Reshaping an antibody interface against an Lrp/AsnC regulator

The starting design was an antibody Fv that lay across the strands and an adjoining loop of an Lrp/AsnC family transcriptional regulator from Euryarchaeota. Every structure and outcome here was computed, and none was tested experimentally. Residues are numbered sequentially along each chain.

Target: MIAFILCVVQPGTEEDVIEKISNMKNVIEVHELYGEYDMIVKVNVKELGELDILTSSIRRVPGVQMSSTMIKK

Starting design: VH: EVQLVQSGAEVKKPGSSVKVSCKASGGSLRFEASSWVRQAPGQGLEWMGGIIPLIDMENYAQKFQGRVTITADESTSTAYMELSSLRSEDTAVYYCARVPLLKKEDDHFSWGQGTLVTVSS VL: NFMLTQPHSVSESPGKTVTISCTRSSGSIGSNAVYWYQQRPGSAPTTVIYRNNKRPSGVPDRFSGSIDSSSNSASLTISGLKTEDEADYYCQSAGIFSLYFVFGGGTKLTVL

In silico complex, binder last:
Amino acid sequence: MIAFILCVVQPGTEEDVIEKISNMKNVIEVHELYGEYDMIVKVNVKELGELDILTSSIRRVPGVQMSSTMIKK
Amino acid sequence: EVQLVQSGAEVKKPGSSVKVSCKASGGSLRFEASSWVRQAPGQGLEWMGGIIPLIDMENYAQKFQGRVTITADESTSTAYMELSSLRSEDTAVYYCARVPLLKKEDDHFSWGQGTLVTVSS
Amino acid sequence: NFMLTQPHSVSESPGKTVTISCTRSSGSIGSNAVYWYQQRPGSAPTTVIYRNNKRPSGVPDRFSGSIDSSSNSASLTISGLKTEDEADYYCQSAGIFSLYFVFGGGTKLTVL
């Protein structure tokens, strides 16, 4: 199951946030964005329970202020 | 430096449909927002709708909701805009525009050359 | 929903400076990135300013963009005006991930 997590990140923390999120299990891609979101995280998880755990882990990274999850399909 | 090439001019009858293509010479359509804009003779730019293939998102201006369909083919780096139930007031130049989503230098909208669609009886 | 208002036309002499305004009717101008496009007659638009104040490669540094929160507006400033700057100019507010784009009505710049 593929999902996308859009993050708003505190200015000045982007590099540290990318490093921490990139090292998480089931994270496929992390990209910096322009506009209303600062980051997009592509993940591949088995089911919704794993997605909830991963989303919670991302939100706990220092500098992550908000996230919004989009499930593909 | 993305080059956008649109399909050629079309003459259509009222009530028919038109499908305009927009092919990029570079970049990744998946990581871009594709936007469609039209310009009637002597008028300003009017946004019609757009698509973000990465997240399966599309949105349309209220004026065109129900008549416009925007799609993308990532394998050919081509976006499409289809406008149905054509009327004479749909006579315009139709532009595609794209912007990269990923942070990098020179991440701005690139425009296609435009496609004239003429709707006449 | 909001509108972007531009003057219908502006004119100025070669070598001088012109400023084209783009005023947002509701909500903050700073909520979305602002883009500026130049369109010469018979041609497709081209981007001269992206994300409020940045220039694409190849755009002269006499083109600049700014945001003014107090007037809830964006501005395009063209210094050292040249006759080739005569064109229509459009502002756009772009919420890229919301796919919510609004164009201003356009401004005809005449260089006398």

On the target's strands, heavy Leu54 and Ile55 covered Phe4, Ile55 also reached Met70, and heavy Phe31 and Leu102 met His31. Heavy Lys103 paired its backbone with target Glu32 and lay along Glu32, Leu33 and Tyr34. Light Arg51 rested on target Tyr34, and light Phe97 on target Leu6, Leu33, Glu36 and Tyr37. This was the first working design, and only swaps that brought a predicted gain were carried forward.

The first variant, heavy D107H with light F97V, left predicted affinity about the same. Histidine in CDR-H3 grazed target Tyr34 as aspartate had, while the smaller valine in CDR-L3 kept only target Leu6 of the ring's former partners.

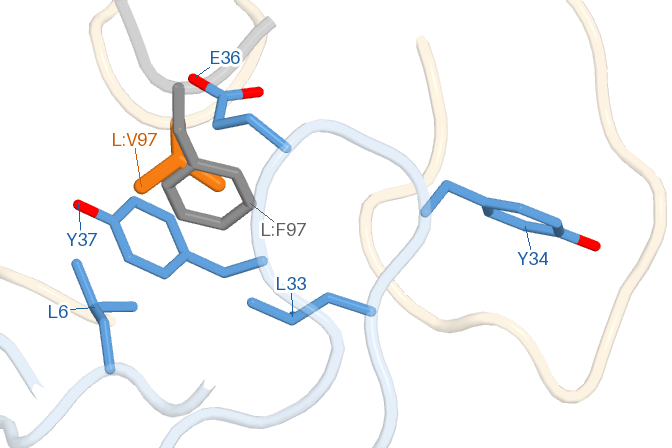
Light F97V, with the old side chain gray, the new one orange, and target Leu6, Leu33, Tyr34, Glu36 and Tyr37 blue. Here and below, any dashes link polar atoms that lie close in one sampled model; the text goes by what most predictions agree on, which may be fewer bonds.

Heavy D56K with heavy K103W was expected to reduce affinity. Asp56 in CDR-H2 had made no lasting contact, whereas Lys103 in CDR-H3 had lain against target Glu32 to Tyr34. Tryptophan may have been too bulky there, but the variant could not be placed reliably, and neither swap could be singled out.

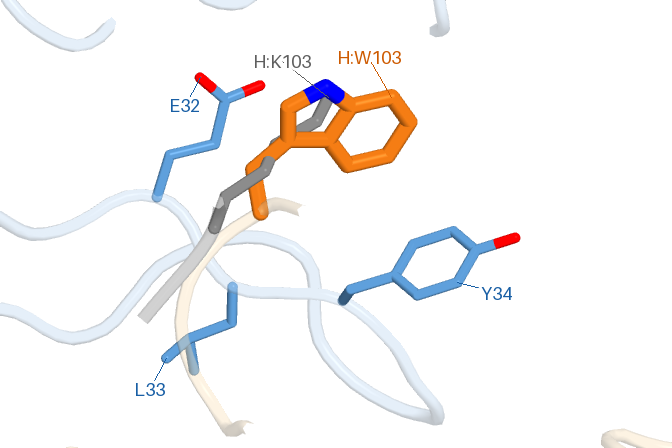
Heavy K103W beside target Glu32, Leu33 and Tyr34.

Heavy K103T alone was predicted to be neutral. Threonine gave up the backbone pairing with target Glu32 and only brushed Tyr34, suggesting that lysine's contacts were dispensable in this design.

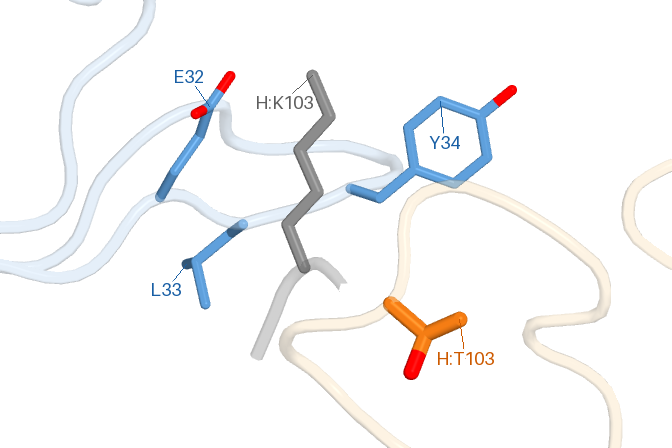
Heavy K103T beside target Glu32, Leu33 and Tyr34.

Heavy L101T with light R51G gave a predicted loss. Leu101 in CDR-H3 had skimmed target Glu32 to Tyr34, and glycine removed the CDR-L2 side chain that had covered Tyr34. That cover may have mattered, though no dependable pose emerged to show it.

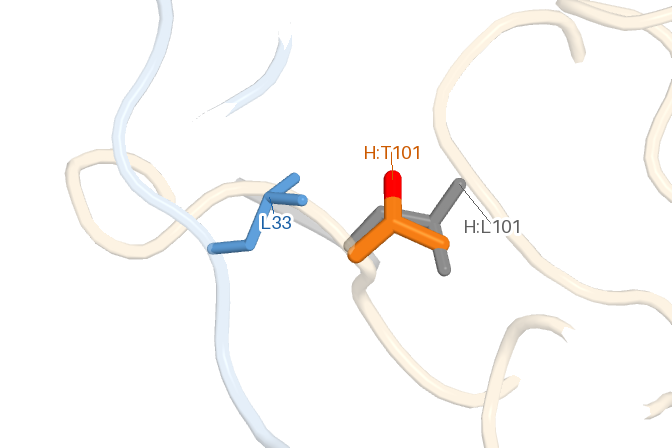
Heavy L101T near target Leu33.

Heavy I55Y, in CDR-H2, was expected to hurt. Isoleucine had fitted against target Phe4 and Met70. The new pose was uncertain, but a rigid ring with a polar tip plausibly suited this hydrophobic patch less well.

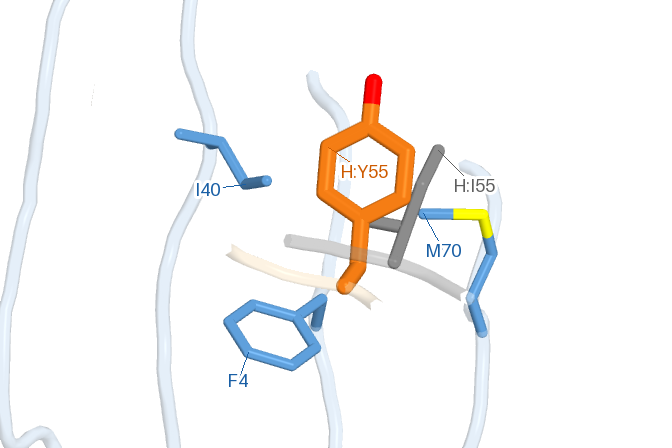
Heavy I55Y with target Phe4, Ile40 and Met70.

Heavy D107S made little predicted difference. Serine sat more closely against target Tyr34 and light Ile96 gained a backbone hydrogen bond to target Glu36, but heavy Leu54 left target Phe4.

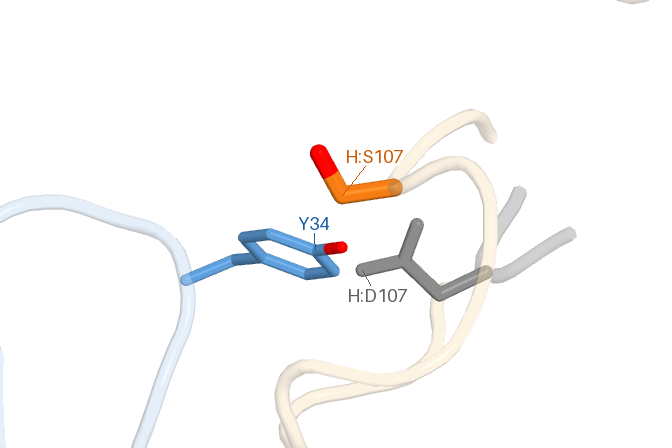
Heavy D107S beside target Tyr34.

Heavy R30F with heavy D56L was expected neither to help nor to hurt. In CDR-H1, phenylalanine removed a positive charge near target Lys42 and met target Phe4, while position 56 stayed unengaged. Heavy Ile55 lost its own contact with Phe4, perhaps offsetting any benefit.

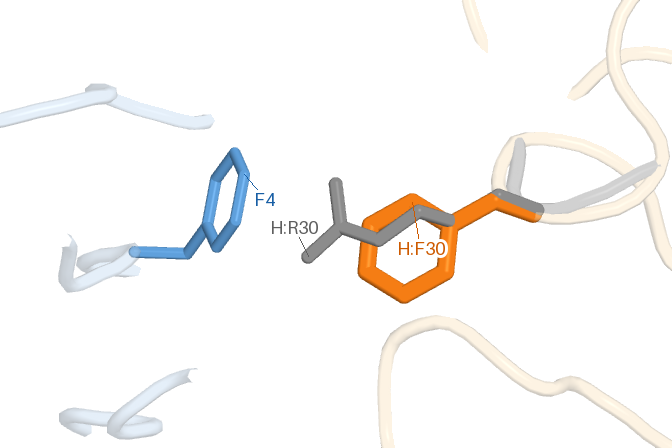
Heavy R30F near target Phe4, with the old binder laid onto the new pose.

Heavy L101V left the prediction essentially unchanged. Where leucine had made only glancing contact, valine paired its backbone with that of target Tyr34, so an added hydrogen bond did not guarantee a gain.

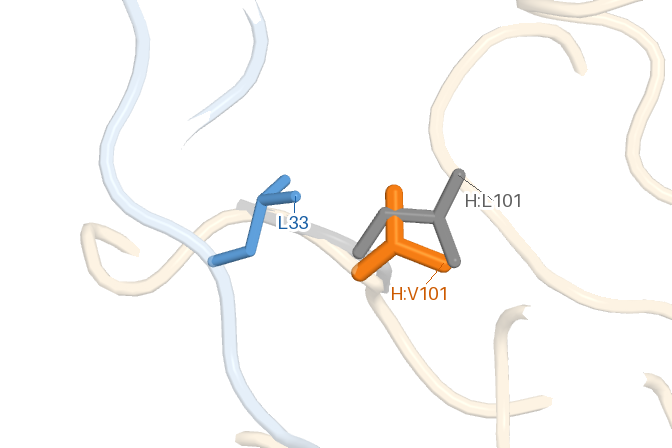
Heavy L101V near target Leu33.

Heavy I55M was neutral for predicted affinity. Methionine kept target Met70 but let go of Phe4. A flexible nonpolar chain apparently fitted where tyrosine had not.

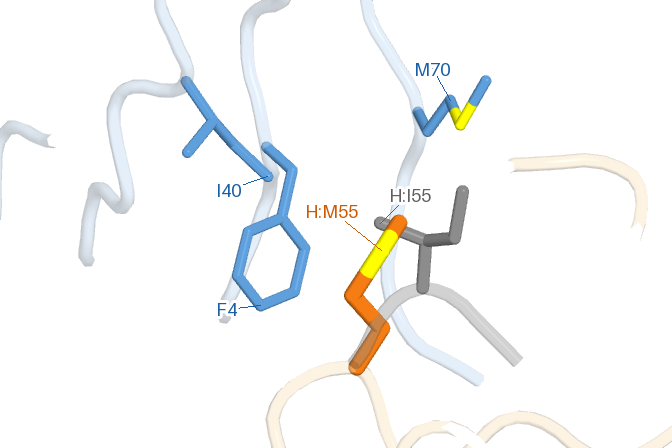
Heavy I55M with target Phe4, Ile40 and Met70.

Heavy E32Y with light R51F produced a predicted gain, and both swaps entered the working design. Heavy position 32, in CDR-H1, had no stable contact before or after. Phenylalanine replaced arginine against target Tyr34, joined by light framework Tyr50, while heavy Pro53 and light Ile96 gained backbone hydrogen bonds to target Lys72 and Glu36, respectively. Aromatic neighbours may have suited Tyr34, although the two swaps' effects could not be separated.

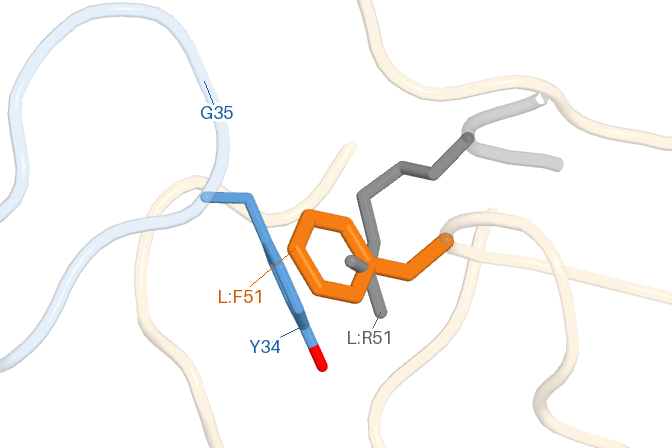
Light R51F beside target Tyr34 and Gly35.

Heavy F109T was expected to reduce affinity. Neither residue at this CDR-H3 position engaged the target, yet light Tyr50 slipped off target Tyr34. The phenylalanine may have supported the binding loops from behind.

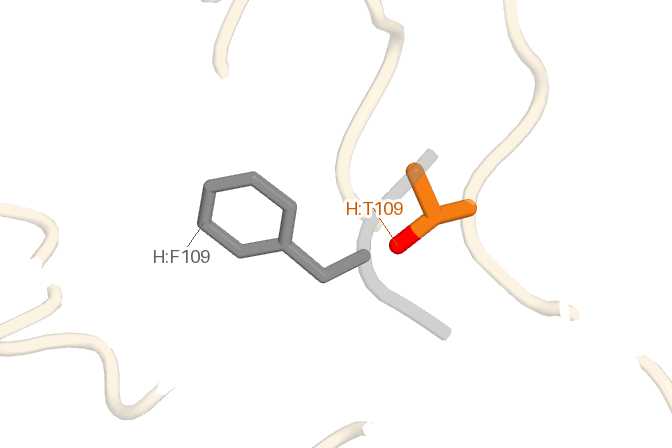
Heavy F109T, with no target residue close enough to draw.

Heavy D107G with light F51Y was expected to enhance affinity, and this variant became the working design. Asp107 had by now lost steady contact, whereas glycine made a backbone hydrogen bond to target Tyr34, as did heavy Glu105. Light Tyr51 kept a ring against Tyr34, though light Tyr50 disengaged. Glycine's flexibility may have let CDR-H3 settle closer, but the new tyrosine could also have contributed.

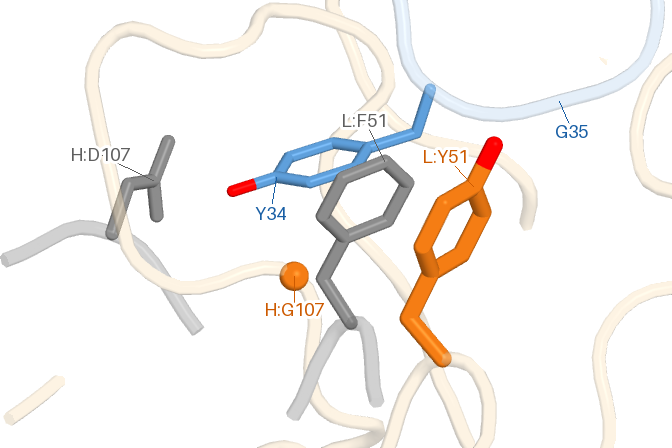
Light F51Y and heavy D107G around target Tyr34 and Gly35.

Heavy K103M with light F97K brought a large predicted loss. Methionine preserved the contacts of Lys103. Light Lys97 kept target Tyr37 and reached Leu6 and Ser68, but gave up Leu33 and a backbone hydrogen bond to Glu36. Heavy Pro53, Ile55 and Gly107 also lost contacts. A charge in a largely hydrophobic site seemed the likelier cause, though it was not tested alone.

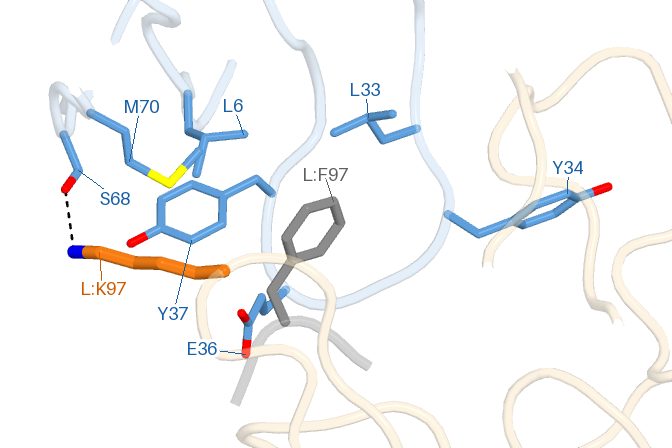
Light F97K among target Leu6, Leu33, Glu36, Tyr37 and Ser68.

Light I96R with light F97H was expected to hurt greatly. Arginine kept target Tyr34 but lost Gly35, histidine kept target Tyr37 but lost Leu33, and both backbone hydrogen bonds to Glu36 disappeared. This stretch of CDR-L3 appeared to prefer hydrophobic side chains despite the acidic residue nearby.

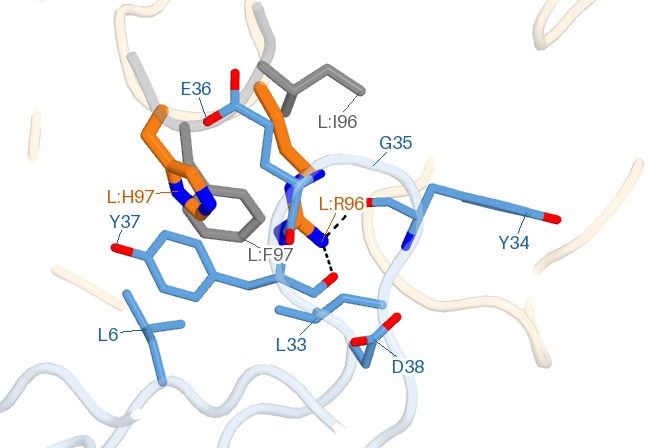
Light I96R and F97H along target Leu33 to Asp38, with target Leu6.

Heavy G107W with light I96Y gave a predicted loss. Tyrosine reproduced isoleucine's contacts with target Tyr34, Gly35 and Glu36. Tryptophan leaned on Tyr34 but lacked glycine's backbone hydrogen bond, which suggested, without proving, that bulk at heavy 107 was the cost.

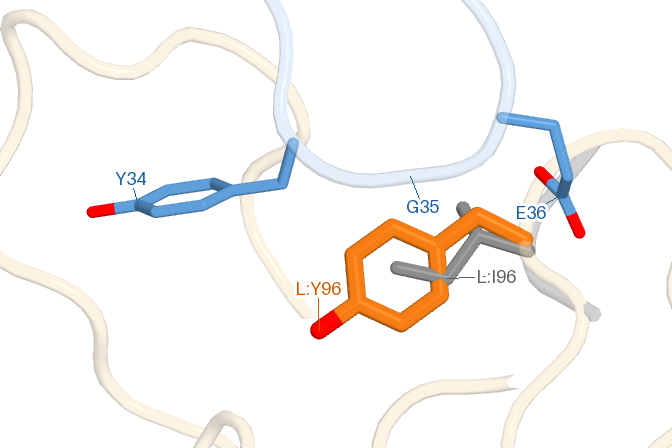
Light I96Y beside target Tyr34, Gly35 and Glu36.

Heavy S28I was expected to help and joined the working design. Neither serine nor isoleucine held the target, but nearby heavy Phe31 now settled on target Leu33 and Ile40. Light Tyr50 returned to target Tyr34, while light Ser98 lost its hydrogen bonding to target Glu36. The benefit was probably indirect, perhaps through the shape of CDR-H1.

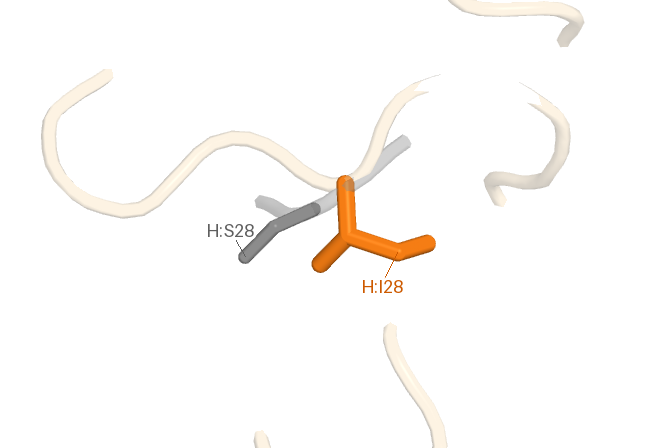
Heavy S28I, with no target residue close enough to draw.

Heavy A33V with light A33S was expected to reduce affinity sharply. Neither alanine, in CDR-H1 or CDR-L1, had engaged the target; valine stayed apart too, and serine merely grazed target Gly35. Yet heavy Phe31 left target Leu33 and Ile40, and heavy Gly107 lost its bond to target Tyr34. One or both larger side chains may have displaced neighbouring loops.

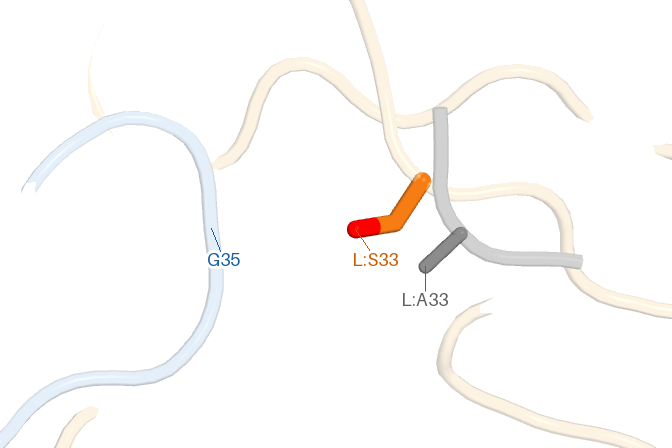
Light A33S near target Gly35.

Heavy D106T resulted in a predicted loss. Both residues only skimmed target Tyr34, but the flanking heavy Glu105 and Gly107 lost their backbone hydrogen bonds to it. Aspartate may have held this part of CDR-H3 in shape.

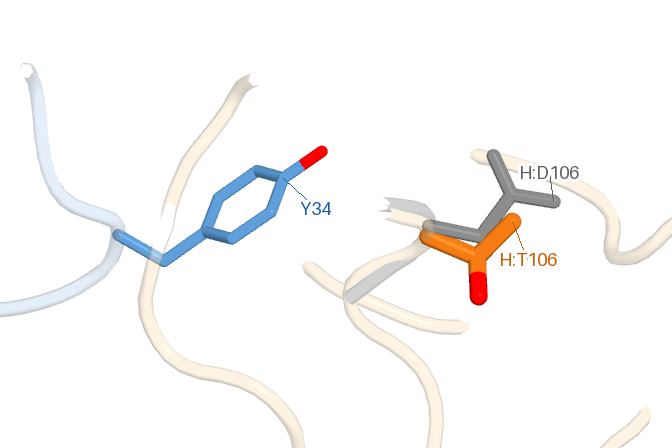
Heavy D106T beside target Tyr34.

The best design therefore carried heavy S28I, E32Y and D107G, together with light R51Y, reached by way of phenylalanine. It showed a large predicted gain over the start, with moderate confidence in the modelled interface.

Final design: VH: EVQLVQSGAEVKKPGSSVKVSCKASGGILRFYASSWVRQAPGQGLEWMGGIIPLIDMENYAQKFQGRVTITADESTSTAYMELSSLRSEDTAVYYCARVPLLKKEDGHFSWGQGTLVTVSS VL: NFMLTQPHSVSESPGKTVTISCTRSSGSIGSNAVYWYQQRPGSAPTTVIYYNNKRPSGVPDRFSGSIDSSSNSASLTISGLKTEDEADYYCQSAGIFSLYFVFGGGTKLTVL

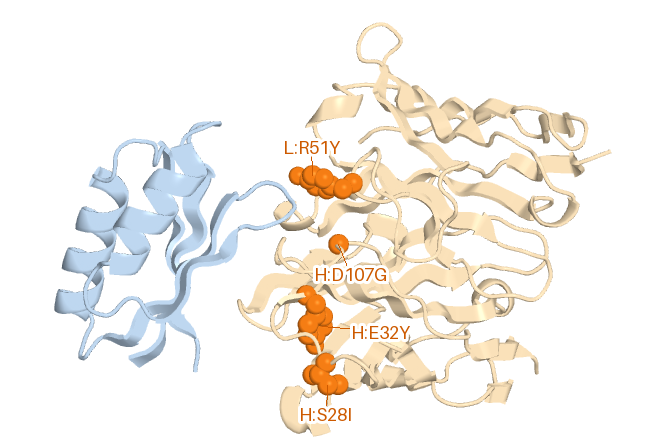
The final complex, with the target pale blue, the binder pale orange, and side chains that differ from the start as orange spheres.

Against this target, the predictions favored a binder that surrounded Tyr34, with aromatic rings at light 50 and 51 and backbone hydrogen bonds from heavy 101, 105 and 107. Glycine at heavy 107 and aspartate at heavy 106 suited that arrangement. They also favored hydrophobic residues at light 96 and 97 along target Leu33 to Tyr37, and nonpolar side chains at heavy 31, 54, 55 and 102 over target Ile40, Phe4, Met70 and His31, respectively. Heavy Lys103 paired with the strand at target Glu32, although threonine was tolerated early on.

Away from direct contact, the predictions preferred isoleucine at heavy 28 and phenylalanine at heavy 109. They argued against tyrosine at heavy 55 and threonine at heavy 106. On the less certain evidence of paired swaps, they also discouraged charged or polar residues at light 96 and 97, tryptophan at heavy 103 or 107, glycine at light 51, and enlarging the alanines at position 33 of both chains.